# Interface edits in a minibinder against a *Streptococcus pyogenes* nuclease

The surface covered by the binder on the putative pre-16S rRNA nuclease of *Streptococcus pyogenes* serotype M2 was largely helical. It combined nonpolar side chains with lysines and glutamines, and extended onto a short strand and a loop bearing a phenylalanine.

Target sequence: MRIMGLDVGSKTVGVAISDPLGFTAQGLEIIKIDEEKAEFGFTRLEELVKQYQVEQFVIGLPKNMNNTNSPRVDASITYGNHIEHLFGLPVHYQDERLTTVEAERMLIEQADISRGKRKKVIDKLAAQLILQNYLNRNF

The starting design was a 90-residue minibinder that laid its second helix along this surface, with further contacts from the first and third helices.

Starting sequence: DNKDVAKKFLRYLRDALRKFKKEFKILEEAGASKKAKYRLVSKYAGKANQTFALAEKVIDDDPEPDNKKYIKELRELYDKILDYMLGKLN

Folding the sequences together gives this model.
Amino acid sequence: MRIMGLDVGSKTVGVAISDPLGFTAQGLEIIKIDEEKAEFGFTRLEELVKQYQVEQFVIGLPKNMNNTNSPRVDASITYGNHIEHLFGLPVHYQDERLTTVEAERMLIEQADISRGKRKKVIDKLAAQLILQNYLNRNF
Amino acid sequence: DNKDVAKKFLRYLRDALRKFKKEFKILEEAGASKKAKYRLVSKYAGKANQTFALAEKVIDDDPEPDNKKYIKELRELYDKILDYMLGKLN
Repeated sequence: MRIMGLDVGSKTVGVAISDPLGFTAQGLEIIKIDEEKAEFGFTRLEELVKQYQVEQFVIGLPKNMNNTNSPRVDASITYGNHIEHLFGLPVHYQDERLTTVEAERMLIEQADISRGKRKKVIDKLAAQLILQNYLNRNF
Repeated sequence: DNKDVAKKFLRYLRDALRKFKKEFKILEEAGASKKAKYRLVSKYAGKANQTFALAEKVIDDDPEPDNKKYIKELRELYDKILDYMLGKLN
């Protein structure tokens, strides 16, 4: 069961993949994109989908604490609708509001690094964290 | 200091394995279903994977001469833990 996790931003798409049994998520790469030029990285994404025989996608939703319709949420859903159309594969969405809470707590307790450094580490792992939380909640 | 970071993450991984062993034994003694055992393995394997990923990124983000050694120790423990947990499903 191969599930691809995506962290959709305006300048990058972070990509993660599940192991064949669906227990663990692993980061694959960060694809450079340009929303303003309608460059969404679909050619590269297609290569990865074929390579790993992806069966479904999970996209993170960057909701605000009290806002379900932020511009980034709409952009993420738009991206998801496009890849569902292009690949004919199911797309699921994972609410990101609490996705990083365990990761942030662990970094505070185990690494004792600054808020800025914690954010940098979490941002680099965003797609993997999204997918891992999806796997934990649904299996 | 990445030596201290590695030490703390190694302790966390060992504690997670200890907790897994305790909870899995409870499932075995209760005659729990294969599905319940899969869920427990998934929970702890995911936690161990996230722990290792975070530790690796923290250590890589702060270049020190012995980082390769620290990451190797963490990876070896993580791999051992994952093998143990998955072995419980067979």

All structures, and every gain, loss or lack of change described here, were estimated by computation and not measured. Each mutant was built on the running best and compared with it, and all edits refer to binder residues.

## 1. p.Arg18Glu

Binder Arg18, in helix 1, had no persistent contact with the target. The edit p.Arg18Glu pushed predicted binding sharply downward and was rejected. The mutant could not be placed reliably on the target, so contacts offered no explanation. Reversing the charge may have disturbed the binder's own electrostatics.

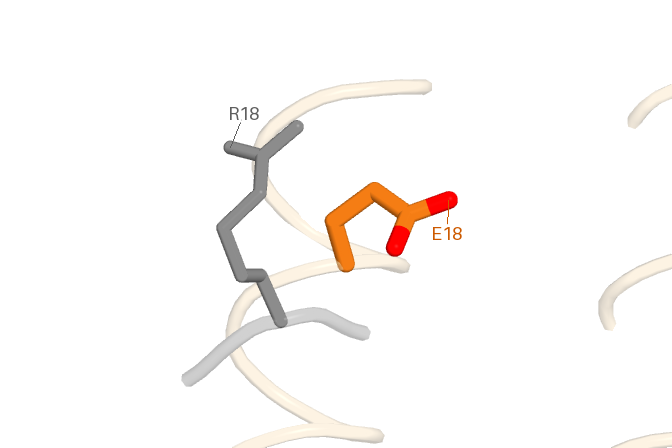
Close-up of p.Arg18Glu with the previous binder overlaid on the new pose; old side chains are gray, new ones orange and target residues blue, although none is near enough to appear here. Throughout, dashed lines are the polar contacts of just the one model drawn; the discussion ignores those that don't recur across predictions.

## 2. p.Gly46Leu

Gly46, in binder helix 2, grazed target Phe23, Gln132 and Asn136. In the p.Gly46Leu mutant, predicted recognition of the target was far poorer, and glycine was kept. No dependable model of the complex emerged. Leucine was probably too bulky for a point where the helix ran close to the target.

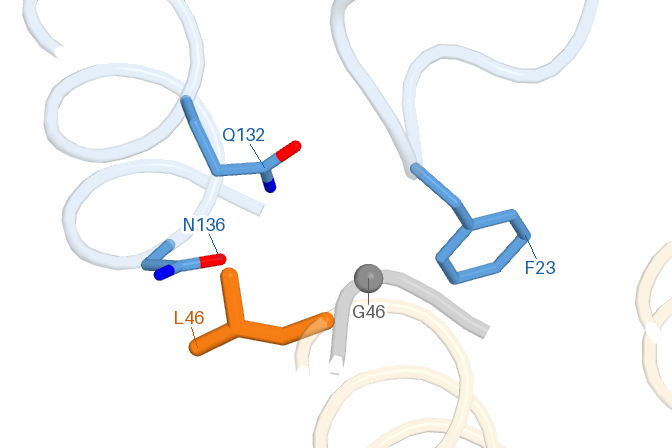
The p.Gly46Leu edit with target Phe23, Gln132 and Asn136.

## 3. p.Val5Leu

Val5, early in binder helix 1, rested against target Ala111. Mutant p.Val5Leu was modelled as a compromised binder and was set aside. Leucine still met Ala111, but binder Leu54 lost target Met106 and binder Val58 lost Ala111. The longer side chain may have shifted helix 2, at a cost that new contacts elsewhere did not repay.

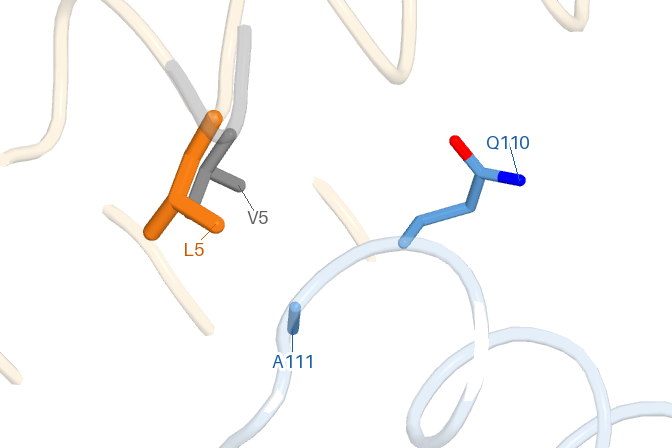
The p.Val5Leu edit beside target Gln110 and Ala111.

## 4. p.Ala45Trp

Binder Ala45, in helix 2, lay just within reach of target Phe23 and Thr24. Following p.Ala45Trp, the binder was expected to bind much less tightly, so alanine stayed. Tryptophan pressed against both residues, while binder Tyr38 and Val41 lost Phe23 and binder Asn49 exchanged its hydrogen bond to target Gln132 for one to Gln26. The large ring probably pried neighbouring contacts apart.

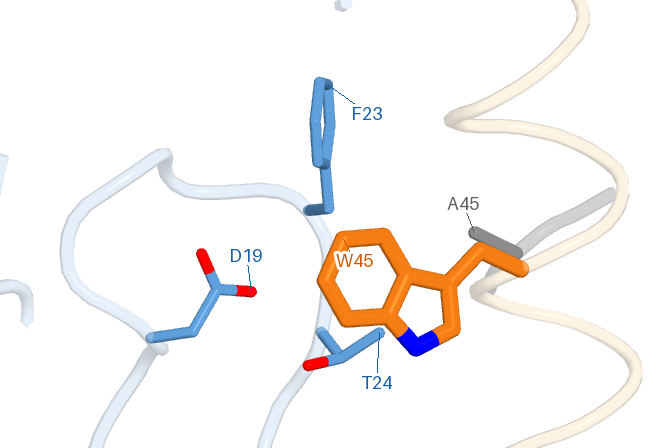
The p.Ala45Trp edit with target Asp19, Phe23 and Thr24.

## 5. p.Asp61Trp

Asp61, at the end of binder helix 2, formed salt bridges with target Lys120 and Lys124. In essence, p.Asp61Trp moved predicted binding in neither direction, and it was not retained. Tryptophan lay against target Lys117 and Lys120, and binder Asp62 paired with Lys117. These gains may have roughly balanced the lost salt bridges.

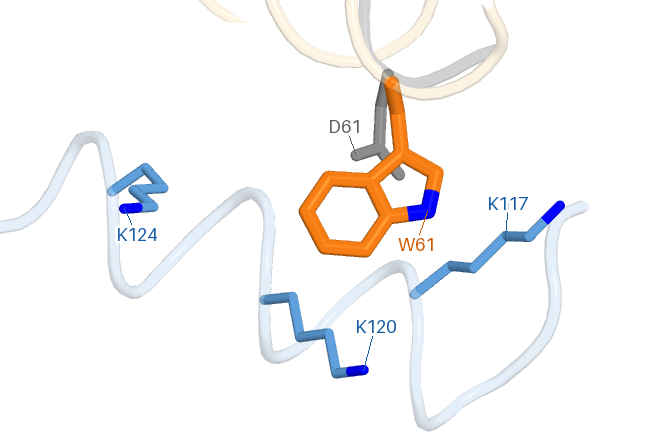
The p.Asp61Trp edit among target Lys117, Lys120 and Lys124.

## 6. p.Val41Tyr

Val41, in helix 2, belonged to the binder's cluster around target Phe23. In the p.Val41Tyr mutant, modelled recognition was intact but no better, and valine remained. Tyrosine contacted Phe23, whereas binder Leu86 and Leu89 no longer did, suggesting that the ring merely replaced packing already supplied by helix 3.

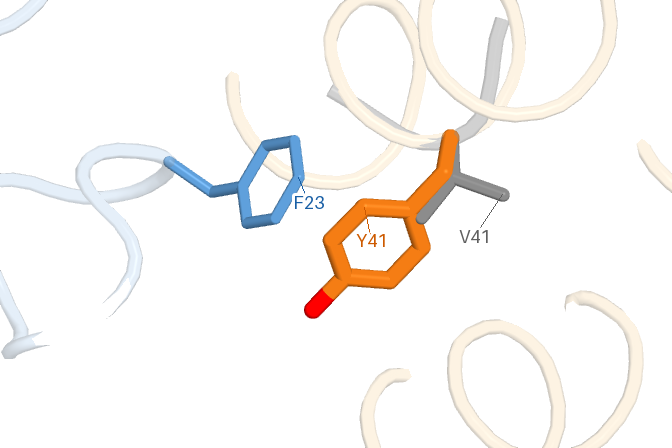
The p.Val41Tyr edit next to target Phe23.

## 7. p.Asp61Leu

Binder Asp61, still paired with target Lys120 and Lys124, was replaced by an aliphatic residue. Mutant p.Asp61Leu behaved as an improved binder in the predictions and became the running best.

Leucine nestled against target Lys117, Lys120 and Val121. Binder Asp62 gained a salt bridge to Lys117, while binder Val5 left target Ala111. Lysine has a long hydrocarbon stem beneath its charge, so a lysine-rich patch can accept a nonpolar partner. Reaching Val121, which tryptophan had not done, may have made the difference.

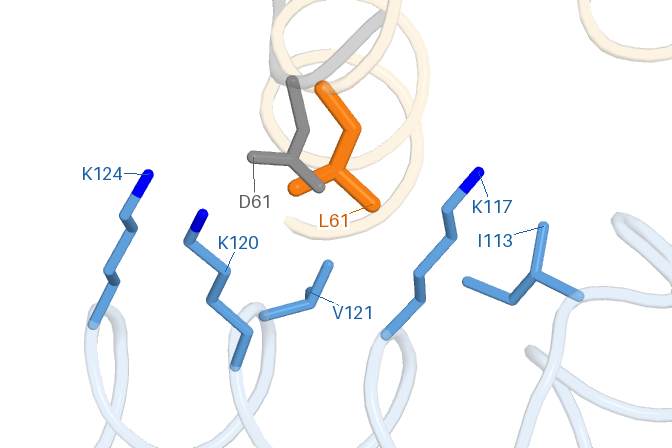
The p.Asp61Leu edit with target Ile113, Lys117, Lys120, Val121 and Lys124.

## 8. p.Lys8Leu + p.Ser42Ile + p.Leu61Tyr

Binder Lys8, in helix 1, touched target Gln110. In helix 2, Ser42 met target Phe23, and Leu61 met target Lys117, Lys120 and Val121. Following these edits, the binder was predicted to bind far less tightly, and the set was discarded. Its position on the target was uncertain. Crowding by the larger residues at positions 42 or 61 was possible, but no single edit could be blamed.

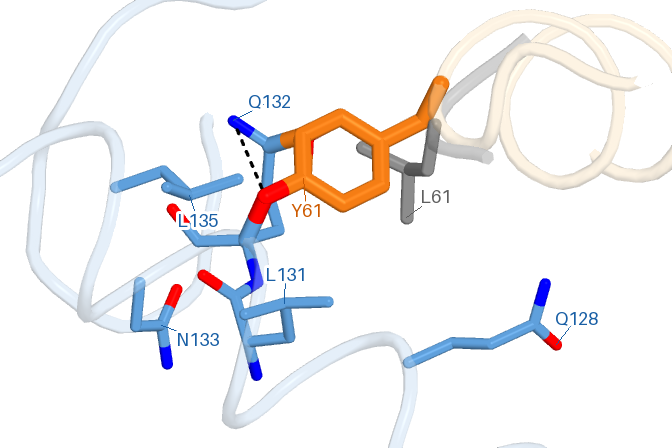
The p.Leu61Tyr edit, with the previous binder overlaid on the new pose, and target Gln128, Leu131, Gln132, Asn133 and Leu135.

## 9. p.Lys57Ala

Lys57, in binder helix 2, lay across target Val121 and Leu125. The edit p.Lys57Ala pushed computed binding upward and joined Leu61 in the running best. Alanine touched the same residues, so the contacts did not explain the gain. Plausibly, it helped to replace a flexible, positive side chain near the target's lysines with a small residue that favours helices.

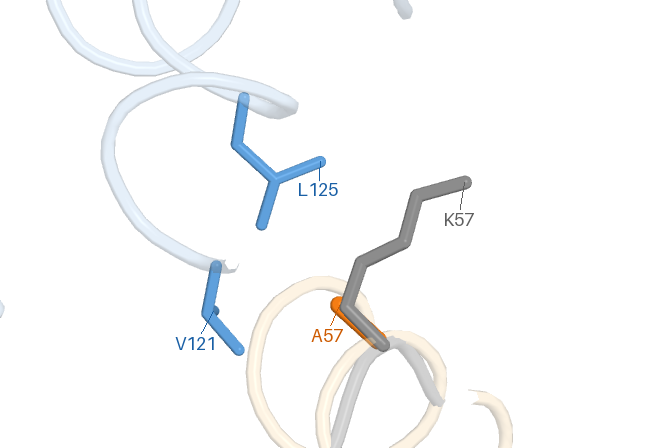
The p.Lys57Ala edit facing target Val121 and Leu125.

## 10. p.Lys8Asn + p.Gln50Ile + p.Asp60Glu

Binder Lys8 contacted target Gln110, while in helix 2 Gln50 rested on target Leu129 and Asp60 only brushed target Lys124. In the combined mutant, predicted recognition was better, and all three edits were carried forward.

Asn8 hydrogen-bonded to the Gln110 backbone, Ile50 covered target Leu129 and Gln132, and Glu60 formed a salt bridge with Lys124. Isoleucine offered a nonpolar partner for leucine, and glutamate's extra methylene offered longer reach. Any of these could have contributed, but their effects were not separated.

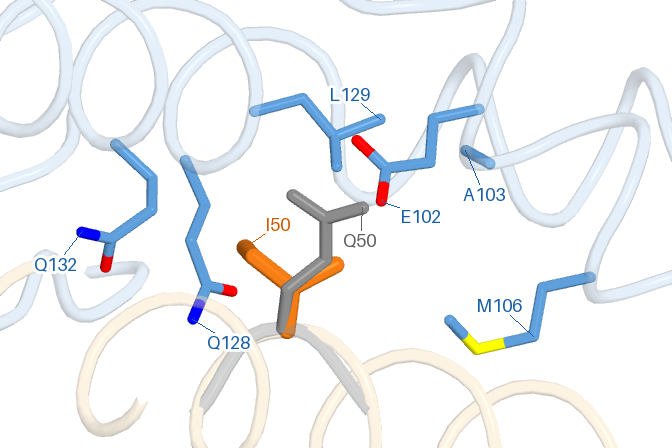
The p.Gln50Ile edit with target Glu102, Ala103, Met106, Gln128, Leu129 and Gln132.

## 11. p.Gly46Ser

Binder Gly46 made only glancing contact with target Phe23, Gln132 and Asn136. Mutant p.Gly46Ser was modelled as equivalent to the running best and was not adopted. Serine hydrogen-bonded to Gln132 and Asn136. A small side chain apparently fitted where leucine had not, although its hydrogen bonds may only have replaced those to water.

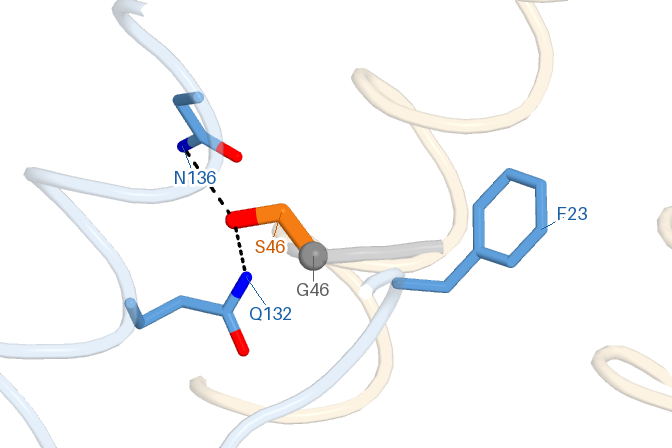
The p.Gly46Ser edit near target Phe23, Gln132 and Asn136.

## 12. p.Phe9Thr

Phe9, in binder helix 1, leaned on target Met106 and Gln110. Following p.Phe9Thr, the binder was expected to bind about as tightly as the running best, which stood. Threonine hydrogen-bonded to Gln110. Met106 lost binder residues 9, 12 and 51 as partners but gained binder Ile50, so local rearrangement may have compensated for the missing ring.

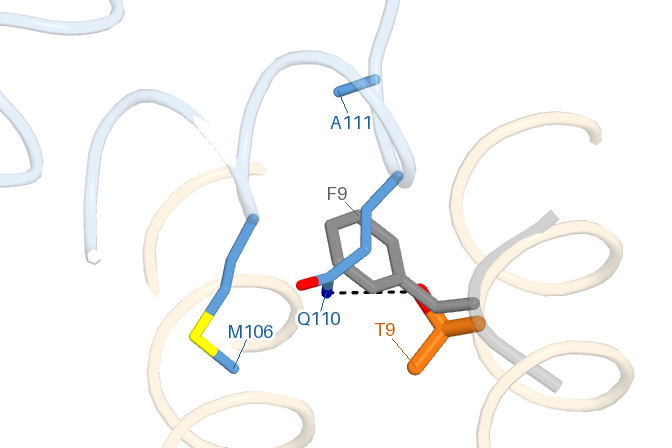
The p.Phe9Thr edit with target Met106, Gln110 and Ala111.

## 13. p.Tyr38Trp

Tyr38, in binder helix 2, lay against target Phe23 and hydrogen-bonded to the backbone of target Leu21. Overall, p.Tyr38Trp left predicted binding about where it was, and tyrosine was kept. Tryptophan preserved the Phe23 contact without the hydrogen bond, suggesting room for a larger ring but little benefit from one.

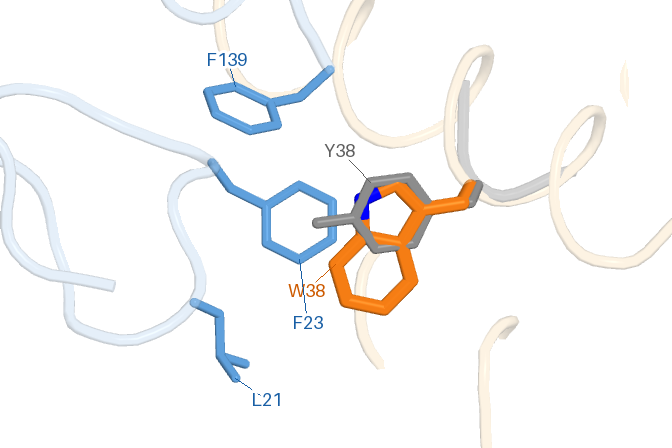
The p.Tyr38Trp edit beside target Leu21, Phe23 and Phe139.

## 14. p.Thr51Met + p.Leu54Ile + p.Tyr78Ser

In binder helix 2, Thr51 touched target Met106, and Leu54 sat among target Ala103, Met106, Leu107 and Leu125. Binder Tyr78, in helix 3, skimmed target Thr24 and Gln26. In this mutant, computed recognition was essentially unchanged, and the edits were not retained.

Met51 kept Met106, Ile54 kept all its partners except Leu125, and Ser78 made no lasting contact. Binder Ala53 picked up Leu125 and binder Ile50 reached Met106, so neighbours probably absorbed the changes in shape. Opposing effects among the edits could not be excluded.

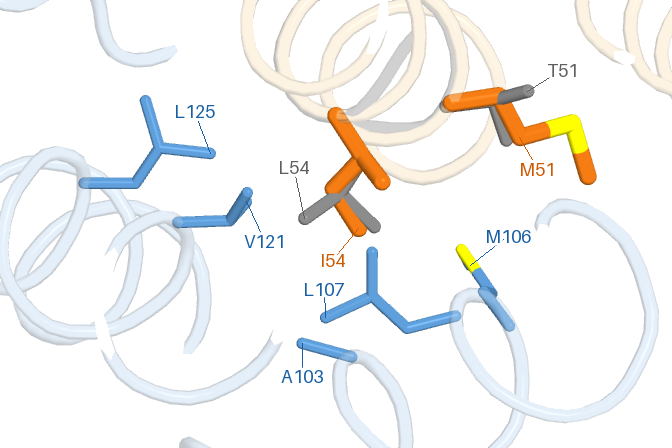
The p.Thr51Met + p.Leu54Ile edits with target Ala103, Met106, Leu107, Val121 and Leu125.

## 15. p.Asn49Thr

Asn49, midway along binder helix 2, touched target Thr24 and hydrogen-bonded to target Gln26, Gln132 and the Ala25 backbone. Mutant p.Asn49Thr behaved in the predictions like the running best and did not replace it. Threonine retained only the Thr24 contact, while binder Arg11 gained a hydrogen bond to target Gln110. Either the asparagine's network contributed little net stability, or gains elsewhere offset its loss.

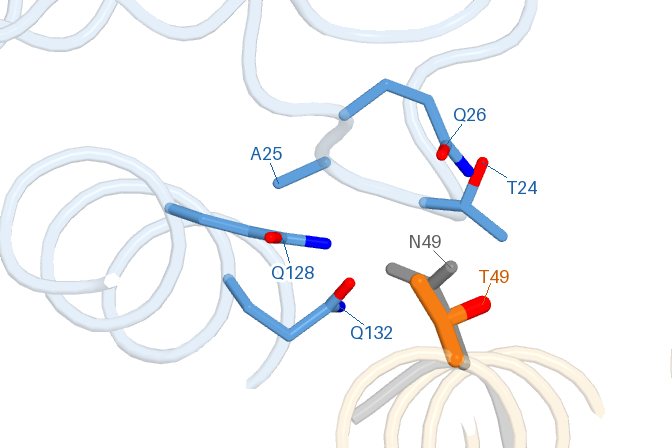
The p.Asn49Thr edit with target Thr24, Ala25, Gln26, Gln128 and Gln132.

## 16. p.Tyr38Phe

This edit removed the hydroxyl from binder Tyr38, which contacted target Phe23 and the Leu21 backbone. Following p.Tyr38Phe, the binder was predicted to hold the target about as tightly as before, and the running best was unchanged. Phenylalanine still met Phe23. As with tryptophan, the hydrogen bond appeared dispensable.

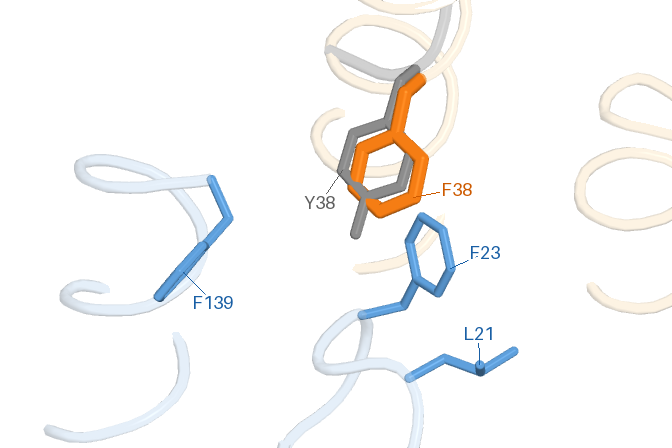
The p.Tyr38Phe edit near target Leu21, Phe23 and Phe139.

## 17. p.Ser42Leu + p.Ile50Thr + p.Leu54Phe

Along binder helix 2, Ser42 met target Phe23, Ile50 met target Leu129 and Gln132, and Leu54 met target Ala103, Met106, Leu107 and Leu125. Together, the edits produced no clear shift in modelled binding and were not carried forward.

Leu42 extended to target Leu135, Asn136 and Phe139, and Phe54 added target Val121 and Leu129, whereas Thr50 scarcely reached isoleucine's former partners. Broader packing at positions 42 and 54 may have cancelled a loss at position 50, although none of these edits was tested alone.

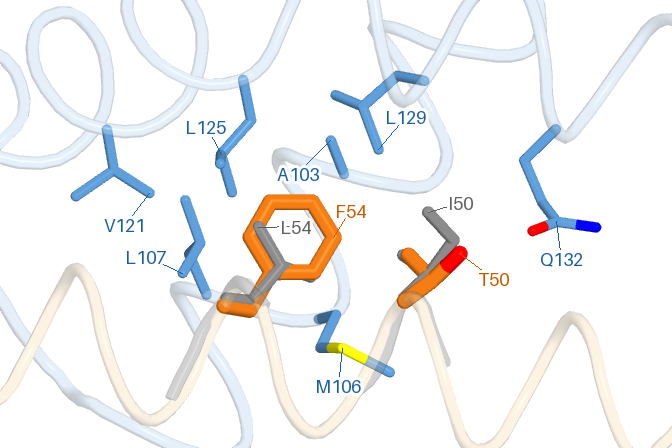
The p.Ile50Thr + p.Leu54Phe edits with target Ala103, Met106, Leu107, Val121, Leu125, Leu129 and Gln132.

## 18. p.Leu82Gln

Leu82, in binder helix 3, had marginal contact with target Thr24. In the p.Leu82Gln mutant, predicted recognition was preserved without improvement, and leucine stayed. Glutamine was similarly peripheral. Binder Val41 lost target Phe23, while binder Tyr38 and Ser42 gained target Phe139. The position probably contributed too little to the interface for its polarity to matter.

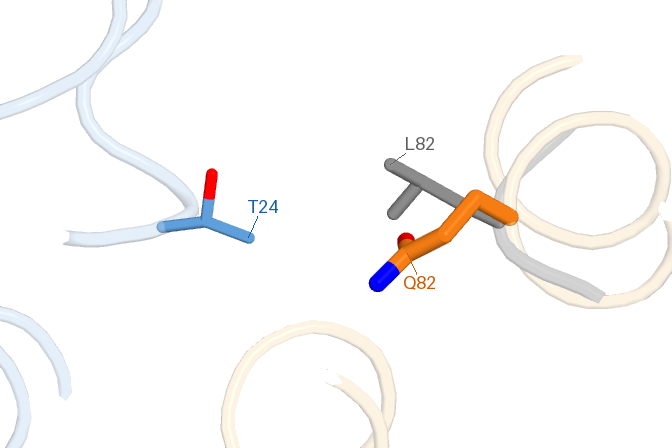
The p.Leu82Gln edit beside target Thr24.

## 19. p.Asn8Leu

Binder Asn8 rested against target Gln110 and hydrogen-bonded to its backbone. Mutant p.Asn8Leu was computed to be on a par with the running best and was not adopted. Leucine kept the contact without the bond, and binder Asp1 and Tyr12 formed possibly compensating hydrogen bonds to target Asp112 and Glu109, respectively. This tolerance suggested that Leu8 alone did not explain mutant 8, although the background differed.

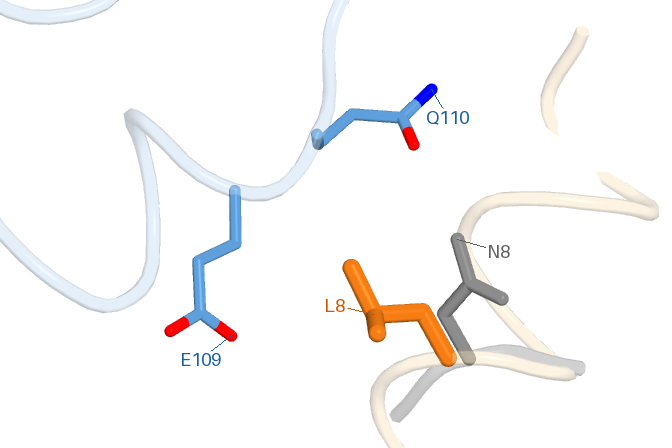
The p.Asn8Leu edit with target Glu109 and Gln110.

## The overall best design and what the predictions favoured

The overall best was mutant 10, carrying p.Lys8Asn + p.Gln50Ile + p.Lys57Ala + p.Asp60Glu + p.Asp61Leu. It ranked far above the start in predicted binding, and its interface was modelled with confidence.

Final sequence: DNKDVAKNFLRYLRDALRKFKKEFKILEEAGASKKAKYRLVSKYAGKANITFALAEAVIELDPEPDNKKYIKELRELYDKILDYMLGKLN

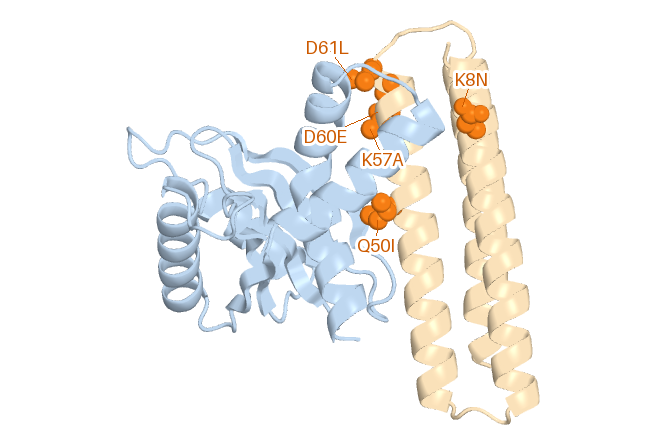
The whole final complex, with the target pale blue, the binder pale orange and side chains that differ from the start as orange spheres.

The predictions favoured a mostly nonpolar face on binder helix 2. Its Ile50, Leu54, Ala57, Val58 and Leu61 covered the target's helical patch around Met106, Leu107, Val121, Leu125 and Leu129. The clearest preferences, each isolated by a single edit, were leucine at position 61 and alanine over lysine at 57. Acidic binder residues at 60 and 62 complemented target Lys124 and Lys117, although Glu60, Ile50 and Asn8 were shown to help only as a group.

At the other end, binder Tyr38, Val41, Ser42, Leu86 and Leu89 surrounded target Phe23, and every aromatic residue tried at 38 served about equally. Binder positions 8, 9 and 12 covered target Met106 and Gln110, with polar or nonpolar residues accepted at 8 and 9. Adding or removing hydrogen bonds at binder positions 8, 38, 46 and 49 through single edits changed predicted binding little.

The predictions argued most strongly against bulk at binder positions 45 and 46, where alanine at 45 and glycine or serine at 46 fitted, against glutamate at 18, and against the combination of Leu8, Ile42 and Tyr61. Leucine at position 5 was also disfavoured, though less severely.